Side-chain swaps in a nanobody against a Streptomycetaceae helicase

The target is a helicase from Streptomycetaceae, possibly a single domain of it: MRADRWTLTLAAAASREREGHLTVPRKHVEVVEHGGEAHEVKLGVARANARQRRATLAPERLDALTALGMRW

The starting nanobody, numbered sequentially along its chain, is: EVQLVESGGGTVQPGGSLRLSCEVSGTLSGIIAMGWDRQAPGKQRELVATIISGIATVYADSVKGRFAISRDKDKNTVYLEMNNLKPEDTAVYYCDVFRPSPRKGYYVDSWGQGTQVTVSS

Predicted complex (target, then binder):
């Protein structure tokens, strides 16, 4: 089961709520628990990948990440 | 501690519609996401739809275009409009919310008792 975009989006929201921003180191891992299972989300890698490939992101995903504080 | 009360489940024919409601009360500070999971017998619990930070919505691919999640801003109530229901949508639907856990140090969901949705011909 790969990390779905909801776990990434939730991890981004958690980081933003804690830090006030989404600029995290590439090594940063955010933990979230869903249904009793902990997910170690590689948020730093995912952020870097999304920024590198922003032109290919679905518009709604680009908008969601921007609203959560992604700086492109 | 939060309390979640799901309602609106029932039995409908394929193609039918239902509207689920979830009332959230108790300690509401720190909630960063509110949404719906479901679990059919013998299957793993799966995310259906969630609103993250009140602005980002995520849907499972199997429900996109058929289900719509929304939230009442003046109340901590979340809704799931389910249209064009199919037999494979049969499950117990759980409202869940994500809050920080002081003990664990990260965000953890809490969920209610669930409401049964049955789609049968």
């Amino acid at each position: 089961m790969r990390a779905d975009r909801w776990t990434l989006t939730l991890a981004a929201a958690a980081s933003r709520e804690r830090e006030g921003h989404l600029t995290v180191p590439r090594k940063h891992v955010e933990v979230v628990e869903h249904g009793g299972e902990a997910h170690e989300v590689k948020l730093g890698v995912a952020r870097a990948n999304a920024r590198q490939r922003r032109a290919t992101l679905a518009p709604e995903r680009l908008d969601a990440l921007t609203a959560l504080g992604m700086r492109w | 501690e939060v309390q979640l009360v799901e309602s609106g489940g029932g039995t409908v024919q394929p193609g039918g519609s239902l509207r689920l409601s979830c009332e959230v009360s108790g300690t509401l500070s720190g909630i960063i996401a509110m949404g719906w999971d479901r679990q059919a017998p013998g299957k793993q619990r799966e995310l259906v739809a969630t609103i993250i930070s009140g602005i980002a919505t995520v849907y499972a691919d199997s429900v996109k275009g058929r289900f719509a999640i929304s939230r009442d801003k003046d109340k901590n109530t979340v809704y799931l409009e389910m249209n064009n229901l199919k037999p494979e949508d049969t499950a117990v639907y759980y409202c869940d919310v994500f809050r920080p856990s002081p003990r664990k140090g990260y965000y953890v969901d809490s969920w209610g008792q669930g409401t049964q949705v049955t789609v049968s011909s």

All the structures here are computed, and every effect on binding is a prediction drawn from them, with nothing measured.

Q: What does Y106L do in the nanobody's CDR3?

A: Predicted affinity is far lower. Y106 lies against V31 and E33 on a target strand and hydrogen-bonds to E33. Leucine has neither ring nor hydroxyl, which may be the problem, but the variant has no reliable pose to inspect. The starting design stays.

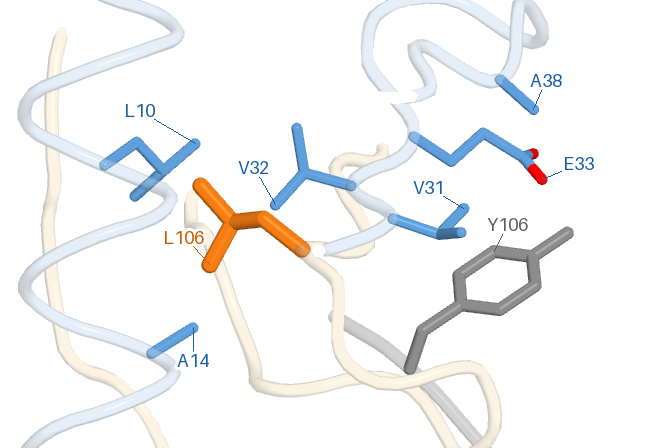
Y106L is overlaid on the earlier pose near target V31, V32 and E33, with the old side chain gray, the new one orange and the target blue. These views use one predicted model apiece and draw its polar contacts as dashes; the text goes by what most predictions agree on, which may be fewer bonds.

Q: How does I55P fare in CDR2?

A: Predicted affinity is about the same. I55 rests on helical target residues A67 and L68, whereas proline only grazes A67. That packing seems to contribute little, and the swap is not kept.

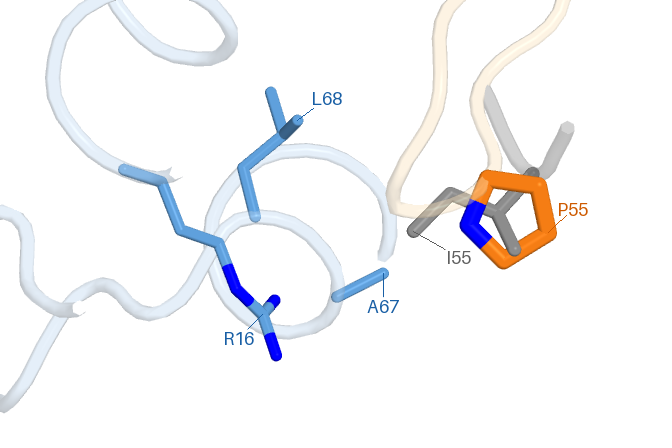
I55P is shown with target R16, A67 and L68.

Q: What about I55G+F98I+K104G, spanning CDR2 and CDR3?

A: Predicted affinity is much lower, and no dependable pose emerges. Beyond trimming I55, the step removes the F98 ring from target L10 and H34, and the charge that pairs K104 with target E33. Their separate costs are unknown, and all are dropped.

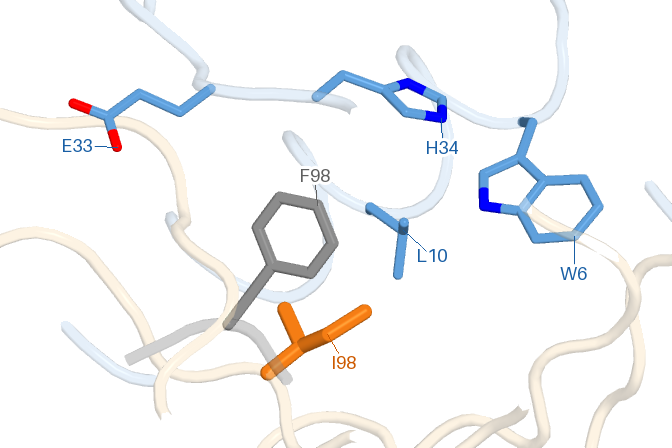
F98I is shown with target W6, L10, E33 and H34.

Q: What happens with I32G+I55L+Y106F, one swap in each CDR?

A: The result is far lower predicted affinity, so none is kept. I32 covers L10, A13, A14 and E17 along a target helix, and glycine could leave a hollow there. Phenylalanine also lacks the hydroxyl that Y106 offers target E33. With several changes and an uncertain pose, the cause stays open.

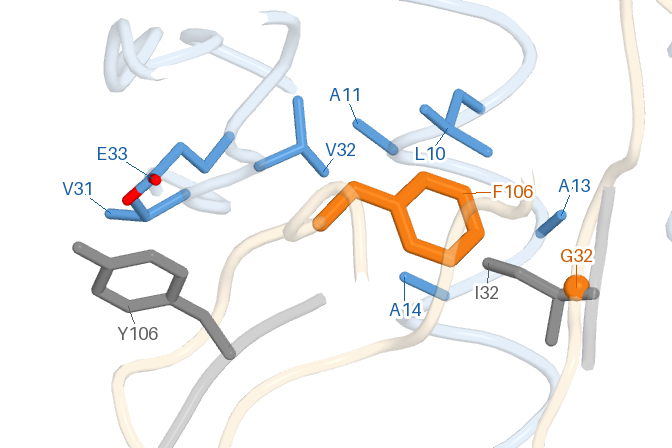
Y106F and I32G are overlaid on the earlier pose near target L10, A13, A14, V31 and E33.

Q: What does D109T do in CDR3?

A: It gives lower predicted affinity and is set aside. D109 pairs backbone to backbone with target E33, touches H34 and hydrogen-bonds to the G35 backbone. Threonine trades the G35 bond for another to the E33 backbone. Some new packing appears elsewhere, but binder D37 loses target H34 and binder I32 loses target L10, so the change may unsettle the wider interface.

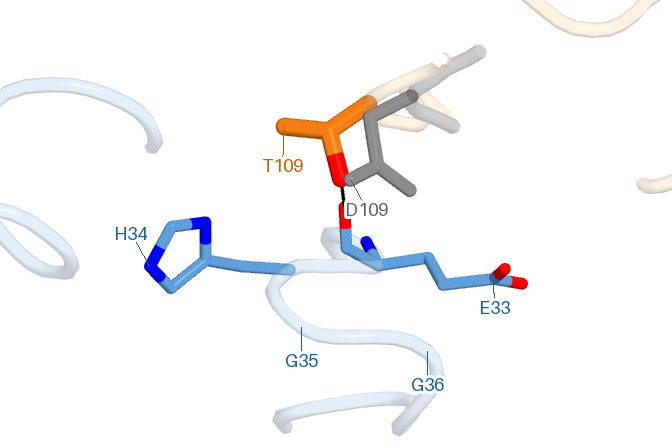
D109T is shown with target E33, H34, G35 and G36.

Q: What comes of V58G+Y106A+Y107R, in CDR2 and CDR3?

A: Predicted affinity ends up far lower, with no trustworthy pose. The step strips side chains that cover target W6, V31 and E33, and puts a charge where Y107 meets the nonpolar target A14. Any of these could hurt, and the starting design remains.

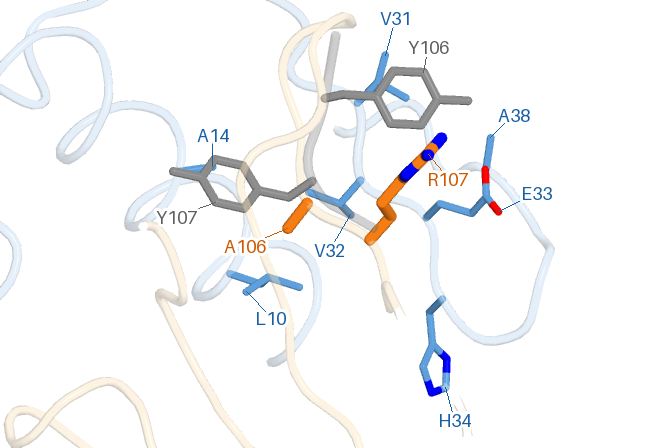
Y106A and Y107R are overlaid on the earlier pose near target A14, V31, V32 and E33.

Q: How does S53N+D96G+Y106F compare, in the same two loops?

A: Its predicted affinity is much lower, and it is discarded. S53 only brushes target A13 and L68, and D96 only brushes H34. Losing the Y106 hydrogen bond to target E33 might matter, as might a CDR3 loosened by glycine, but the pose is too uncertain to tell.

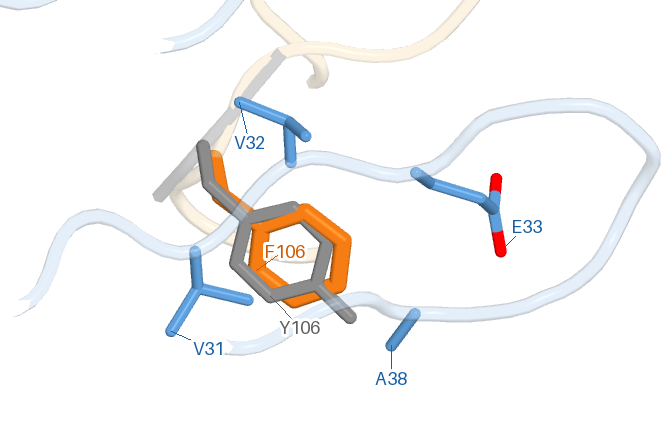
Y106F is shown with target V31, V32 and E33.

Q: What follows from I32L+Y107H, in CDR1 and CDR3?

A: Far lower predicted affinity follows, and neither swap stays. I32 and Y107 both touch target A14. Leucine branches differently from isoleucine and histidine is more polar than tyrosine, so either might fit that helix face poorly, though no credible pose is available to check.

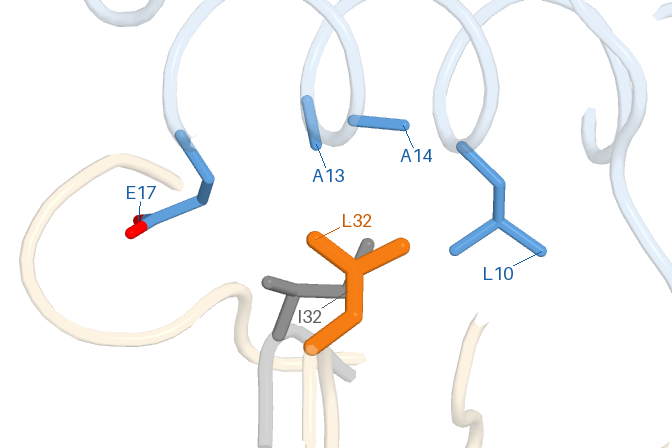
I32L is shown with target L10, A13, A14 and E17.

Q: What does D109S do in CDR3?

A: Predicted affinity is lower, so D109 remains. Serine keeps the same contacts with target E33, H34 and G35, and binder T50 even gains packing on target W6. The contacts do not explain the loss.

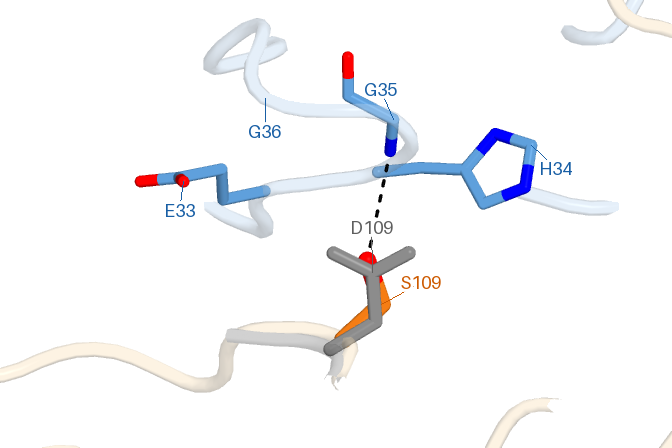
D109S is shown with target E33, H34, G35 and G36.

Q: How does Y107V fare in CDR3?

A: Predicted affinity is higher, and this becomes the best design so far. Tyrosine touches target A14 and pairs with the E33 backbone. Valine packs instead on L10 and V32, and bonds to the backbones of both V31 and E33. Its compact, branched shape favors strands and plausibly lets CDR3 lie closer along the target's own strand.

Binder P100 also gains target A14 and E17, and binder K64 moves clear of the like-charged target R5. The K104 salt bridge and Y106 hydrogen bond to target E33 both disappear, so neither seems essential in this design.

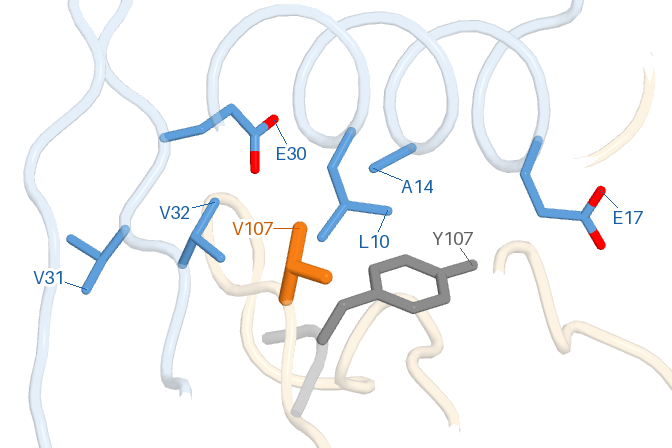
Y107V is shown with target L10, A14, V31 and V32.

Q: What happens with T50S+V58Y+P100Y, in CDR2 and CDR3?

A: The trio gives higher predicted affinity and is carried forward. T50 has no steady contact, whereas S50 packs on target W6 and hydrogen-bonds to it. Y58 stays on W6 while giving up valine's contact with M1, and binder I52 now reaches W6 too. Y100 lies against target E17 and R18, losing proline's contact with A14.

Fuller enclosure of the tryptophan may outweigh the losses, which include a backbone bond from binder G105 to target V31, but no single swap can take the credit.

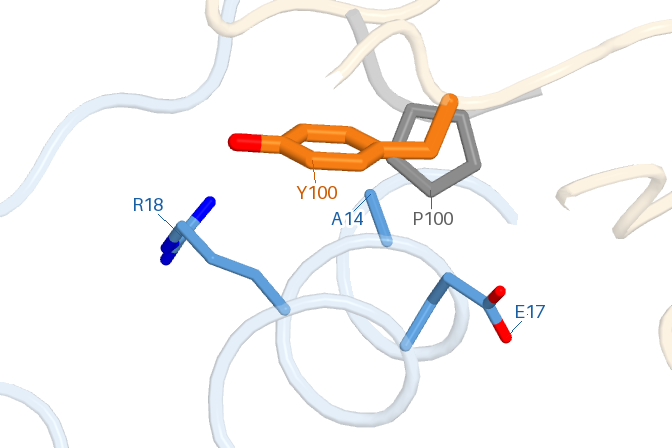
P100Y is shown with target A14, E17 and R18.

Q: What about A56V+P102R, also in CDR2 and CDR3?

A: Predicted affinity comes out higher, making this the best design so far. A56 scarcely reaches target T9 and A64, while the larger valine packs on both and on L68, apparently filling space between helices. R102 hydrogen-bonds to the backbone of target E17, where proline has no lasting contact. Either or both could be responsible.

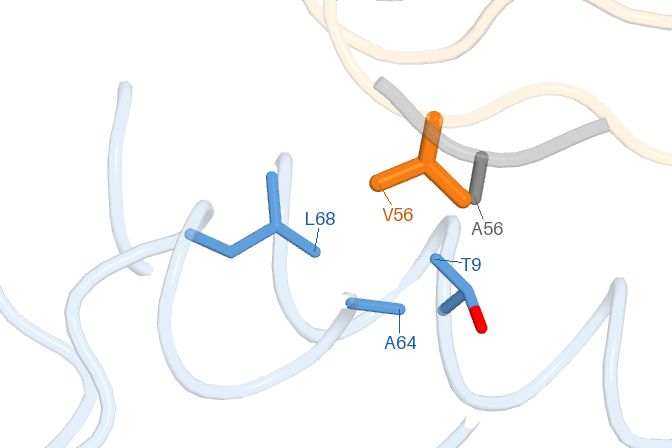
A56V is shown with target T9, A64 and L68.

Q: What does S53L+D109Y do in those loops?

A: Predicted affinity is far lower, and the pair is dropped. L53 packs on target A13 and L68, which serine hardly touches. Y109 stays on H34 and removes a like-charge encounter with E33, but loses aspartate's bonds to the G35 and G36 backbones. Binder D37 also loses target H34, and S50 its bond to W6. The added bulk may displace these polar contacts, though either swap could do so.

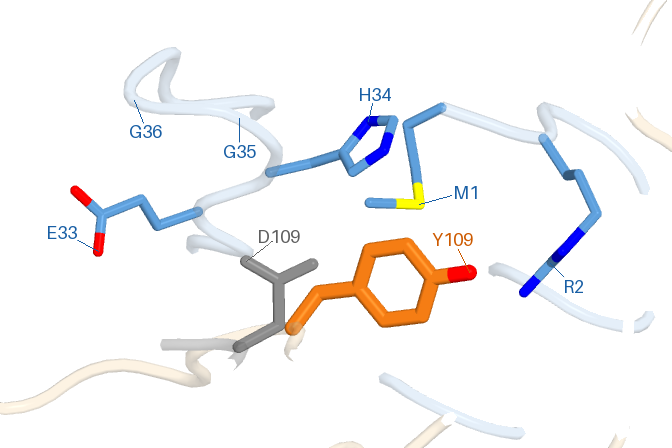
D109Y is shown with target E33, H34, G35 and G36.

Q: How does I32W+Y106N fare, in CDR1 and CDR3?

A: The pair has lower predicted affinity and is not kept. W32 covers the same helix residues as isoleucine, while N106 stays on target V31 and exchanges packing on E33 for a hydrogen bond. The K104 salt bridge returns, but binder Y100 and R102 lose target E17, and I52 loses W6. Tryptophan may crowd the helix, or the ring at 106 may be missed.

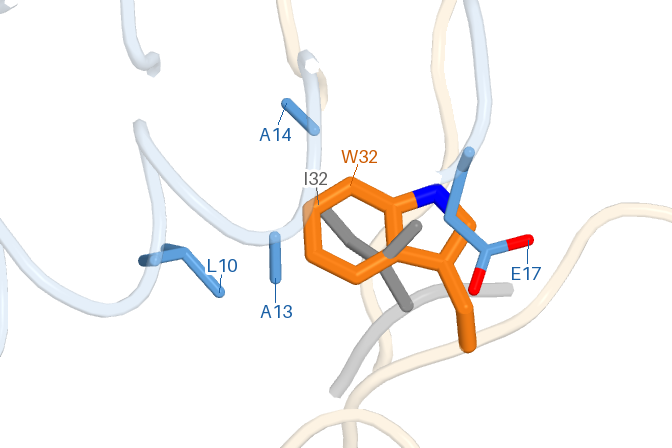
I32W is shown with target L10, A13, A14 and E17.

Q: What does Y106F do alone in CDR3?

A: Predicted affinity barely changes, and tyrosine stays. Both rings pack on target V31 and E33, so the hydroxyl appears dispensable here. That need not hold for the starting design, where Y106 still hydrogen-bonds to E33.

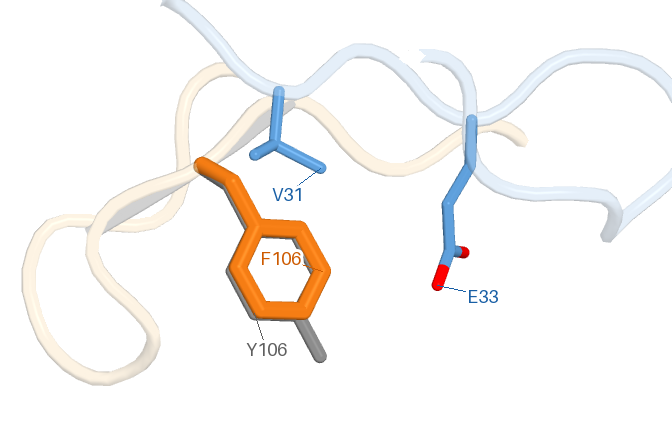
Y106F is shown with target V31 and E33.

Q: What about I52L in CDR2?

A: Predicted affinity is essentially unchanged. Leucine covers target W6, T9 and L10 just as isoleucine does, suggesting that this patch accepts either hydrophobic shape. I52 is retained.

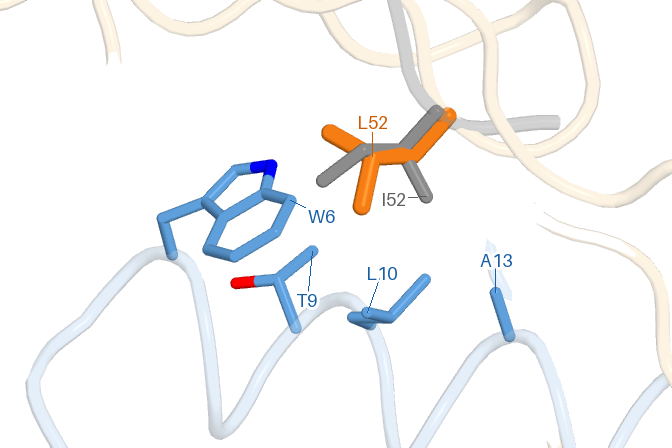
I52L is shown with target W6, T9 and L10.

Q: What comes of Y58V+Y100R+R102K, in CDR2 and CDR3?

A: Predicted affinity is lower, so all are set aside. R100 trades packing on target E17 and R18 for a salt bridge with E17, and binder K104 regains its bridge to E33. However, K102 makes no steady contact. V58 still touches target W6, but S50 loses its bond to W6, I52 its packing there, and V107 its backbone bond to V31. Exposed charge pairs compete with water and may not repay such losses.

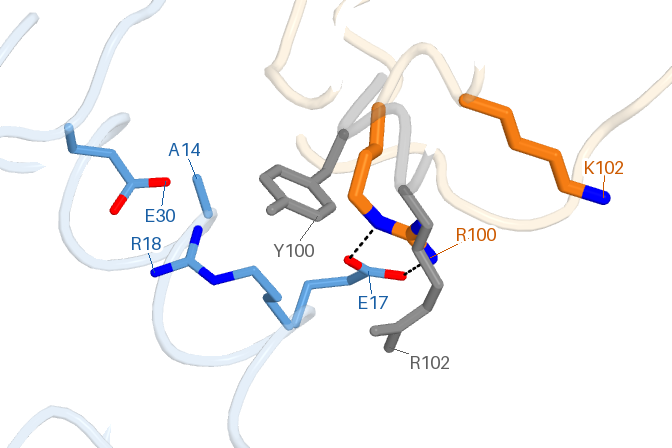
Y100R and R102K are shown with target A14, E17, R18 and E30.

Q: How does I55M+Y58M fare in CDR2?

A: Predicted affinity is about level, and neither swap is adopted. M55 packs on target R16, A67 and L68, where isoleucine now makes only glancing contact. M58 adds R5 and T9 to its contact with W6, while binder I52 loses W6. Touching more of the target brings no evident gain here.

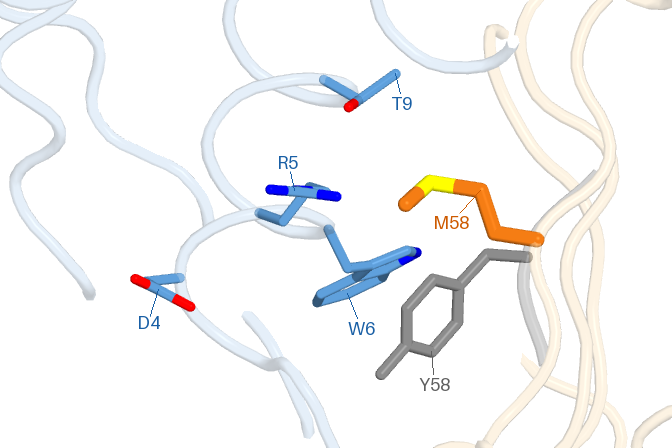
Y58M is shown with target R5, W6 and T9.

The best design overall carries T50S+A56V+V58Y+P100Y+P102R+Y107V, with a confidently modeled interface and far higher predicted affinity than the start. Its sequence is: EVQLVESGGGTVQPGGSLRLSCEVSGTLSGIIAMGWDRQAPGKQRELVASIISGIVTYYADSVKGRFAISRDKDKNTVYLEMNNLKPEDTAVYYCDVFRYSRRKGYVVDSWGQGTQVTVSS

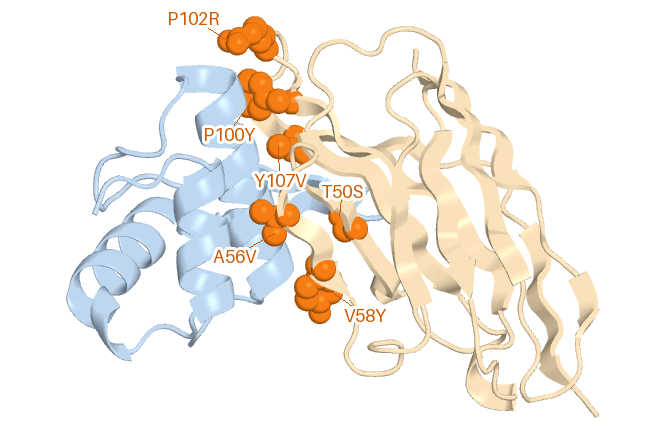
The final complex shows the target in pale blue and the nanobody in pale orange, with side chains that differ from the start as orange spheres.

Along the target strand from V31 to H34, the predictions favor backbone pairing, with a compact valine at binder position 107, the one gain traced to a single swap. Beside it they favor a ring at 106, tyrosine or phenylalanine in the improved design. At 109 aspartate fares better than serine or threonine despite the nearby target E33, and it joins binder D37 and F98 around target H34.

On the helices, they favor close, mostly nonpolar cover: I32 on target L10, A13 and A14, isoleucine or leucine at 52, and V56 against target T9, A64 and L68. Target W6 is surrounded by binder L47, S50, I52, Y58 and F98, with serine supplying a hydrogen bond, while binder Y100 and R102 engage target E17. Support for most of these choices comes from combined swaps or from contacts alone. Position 55 appears tolerant.

The predictions argue against small or nonaromatic residues at 106, against replacing D109, and against gaining salt bridges at the expense of packing and backbone bonds. They also counsel caution over changing I32 or adding bulk at 53 and 109, although those changes are only tried alongside others.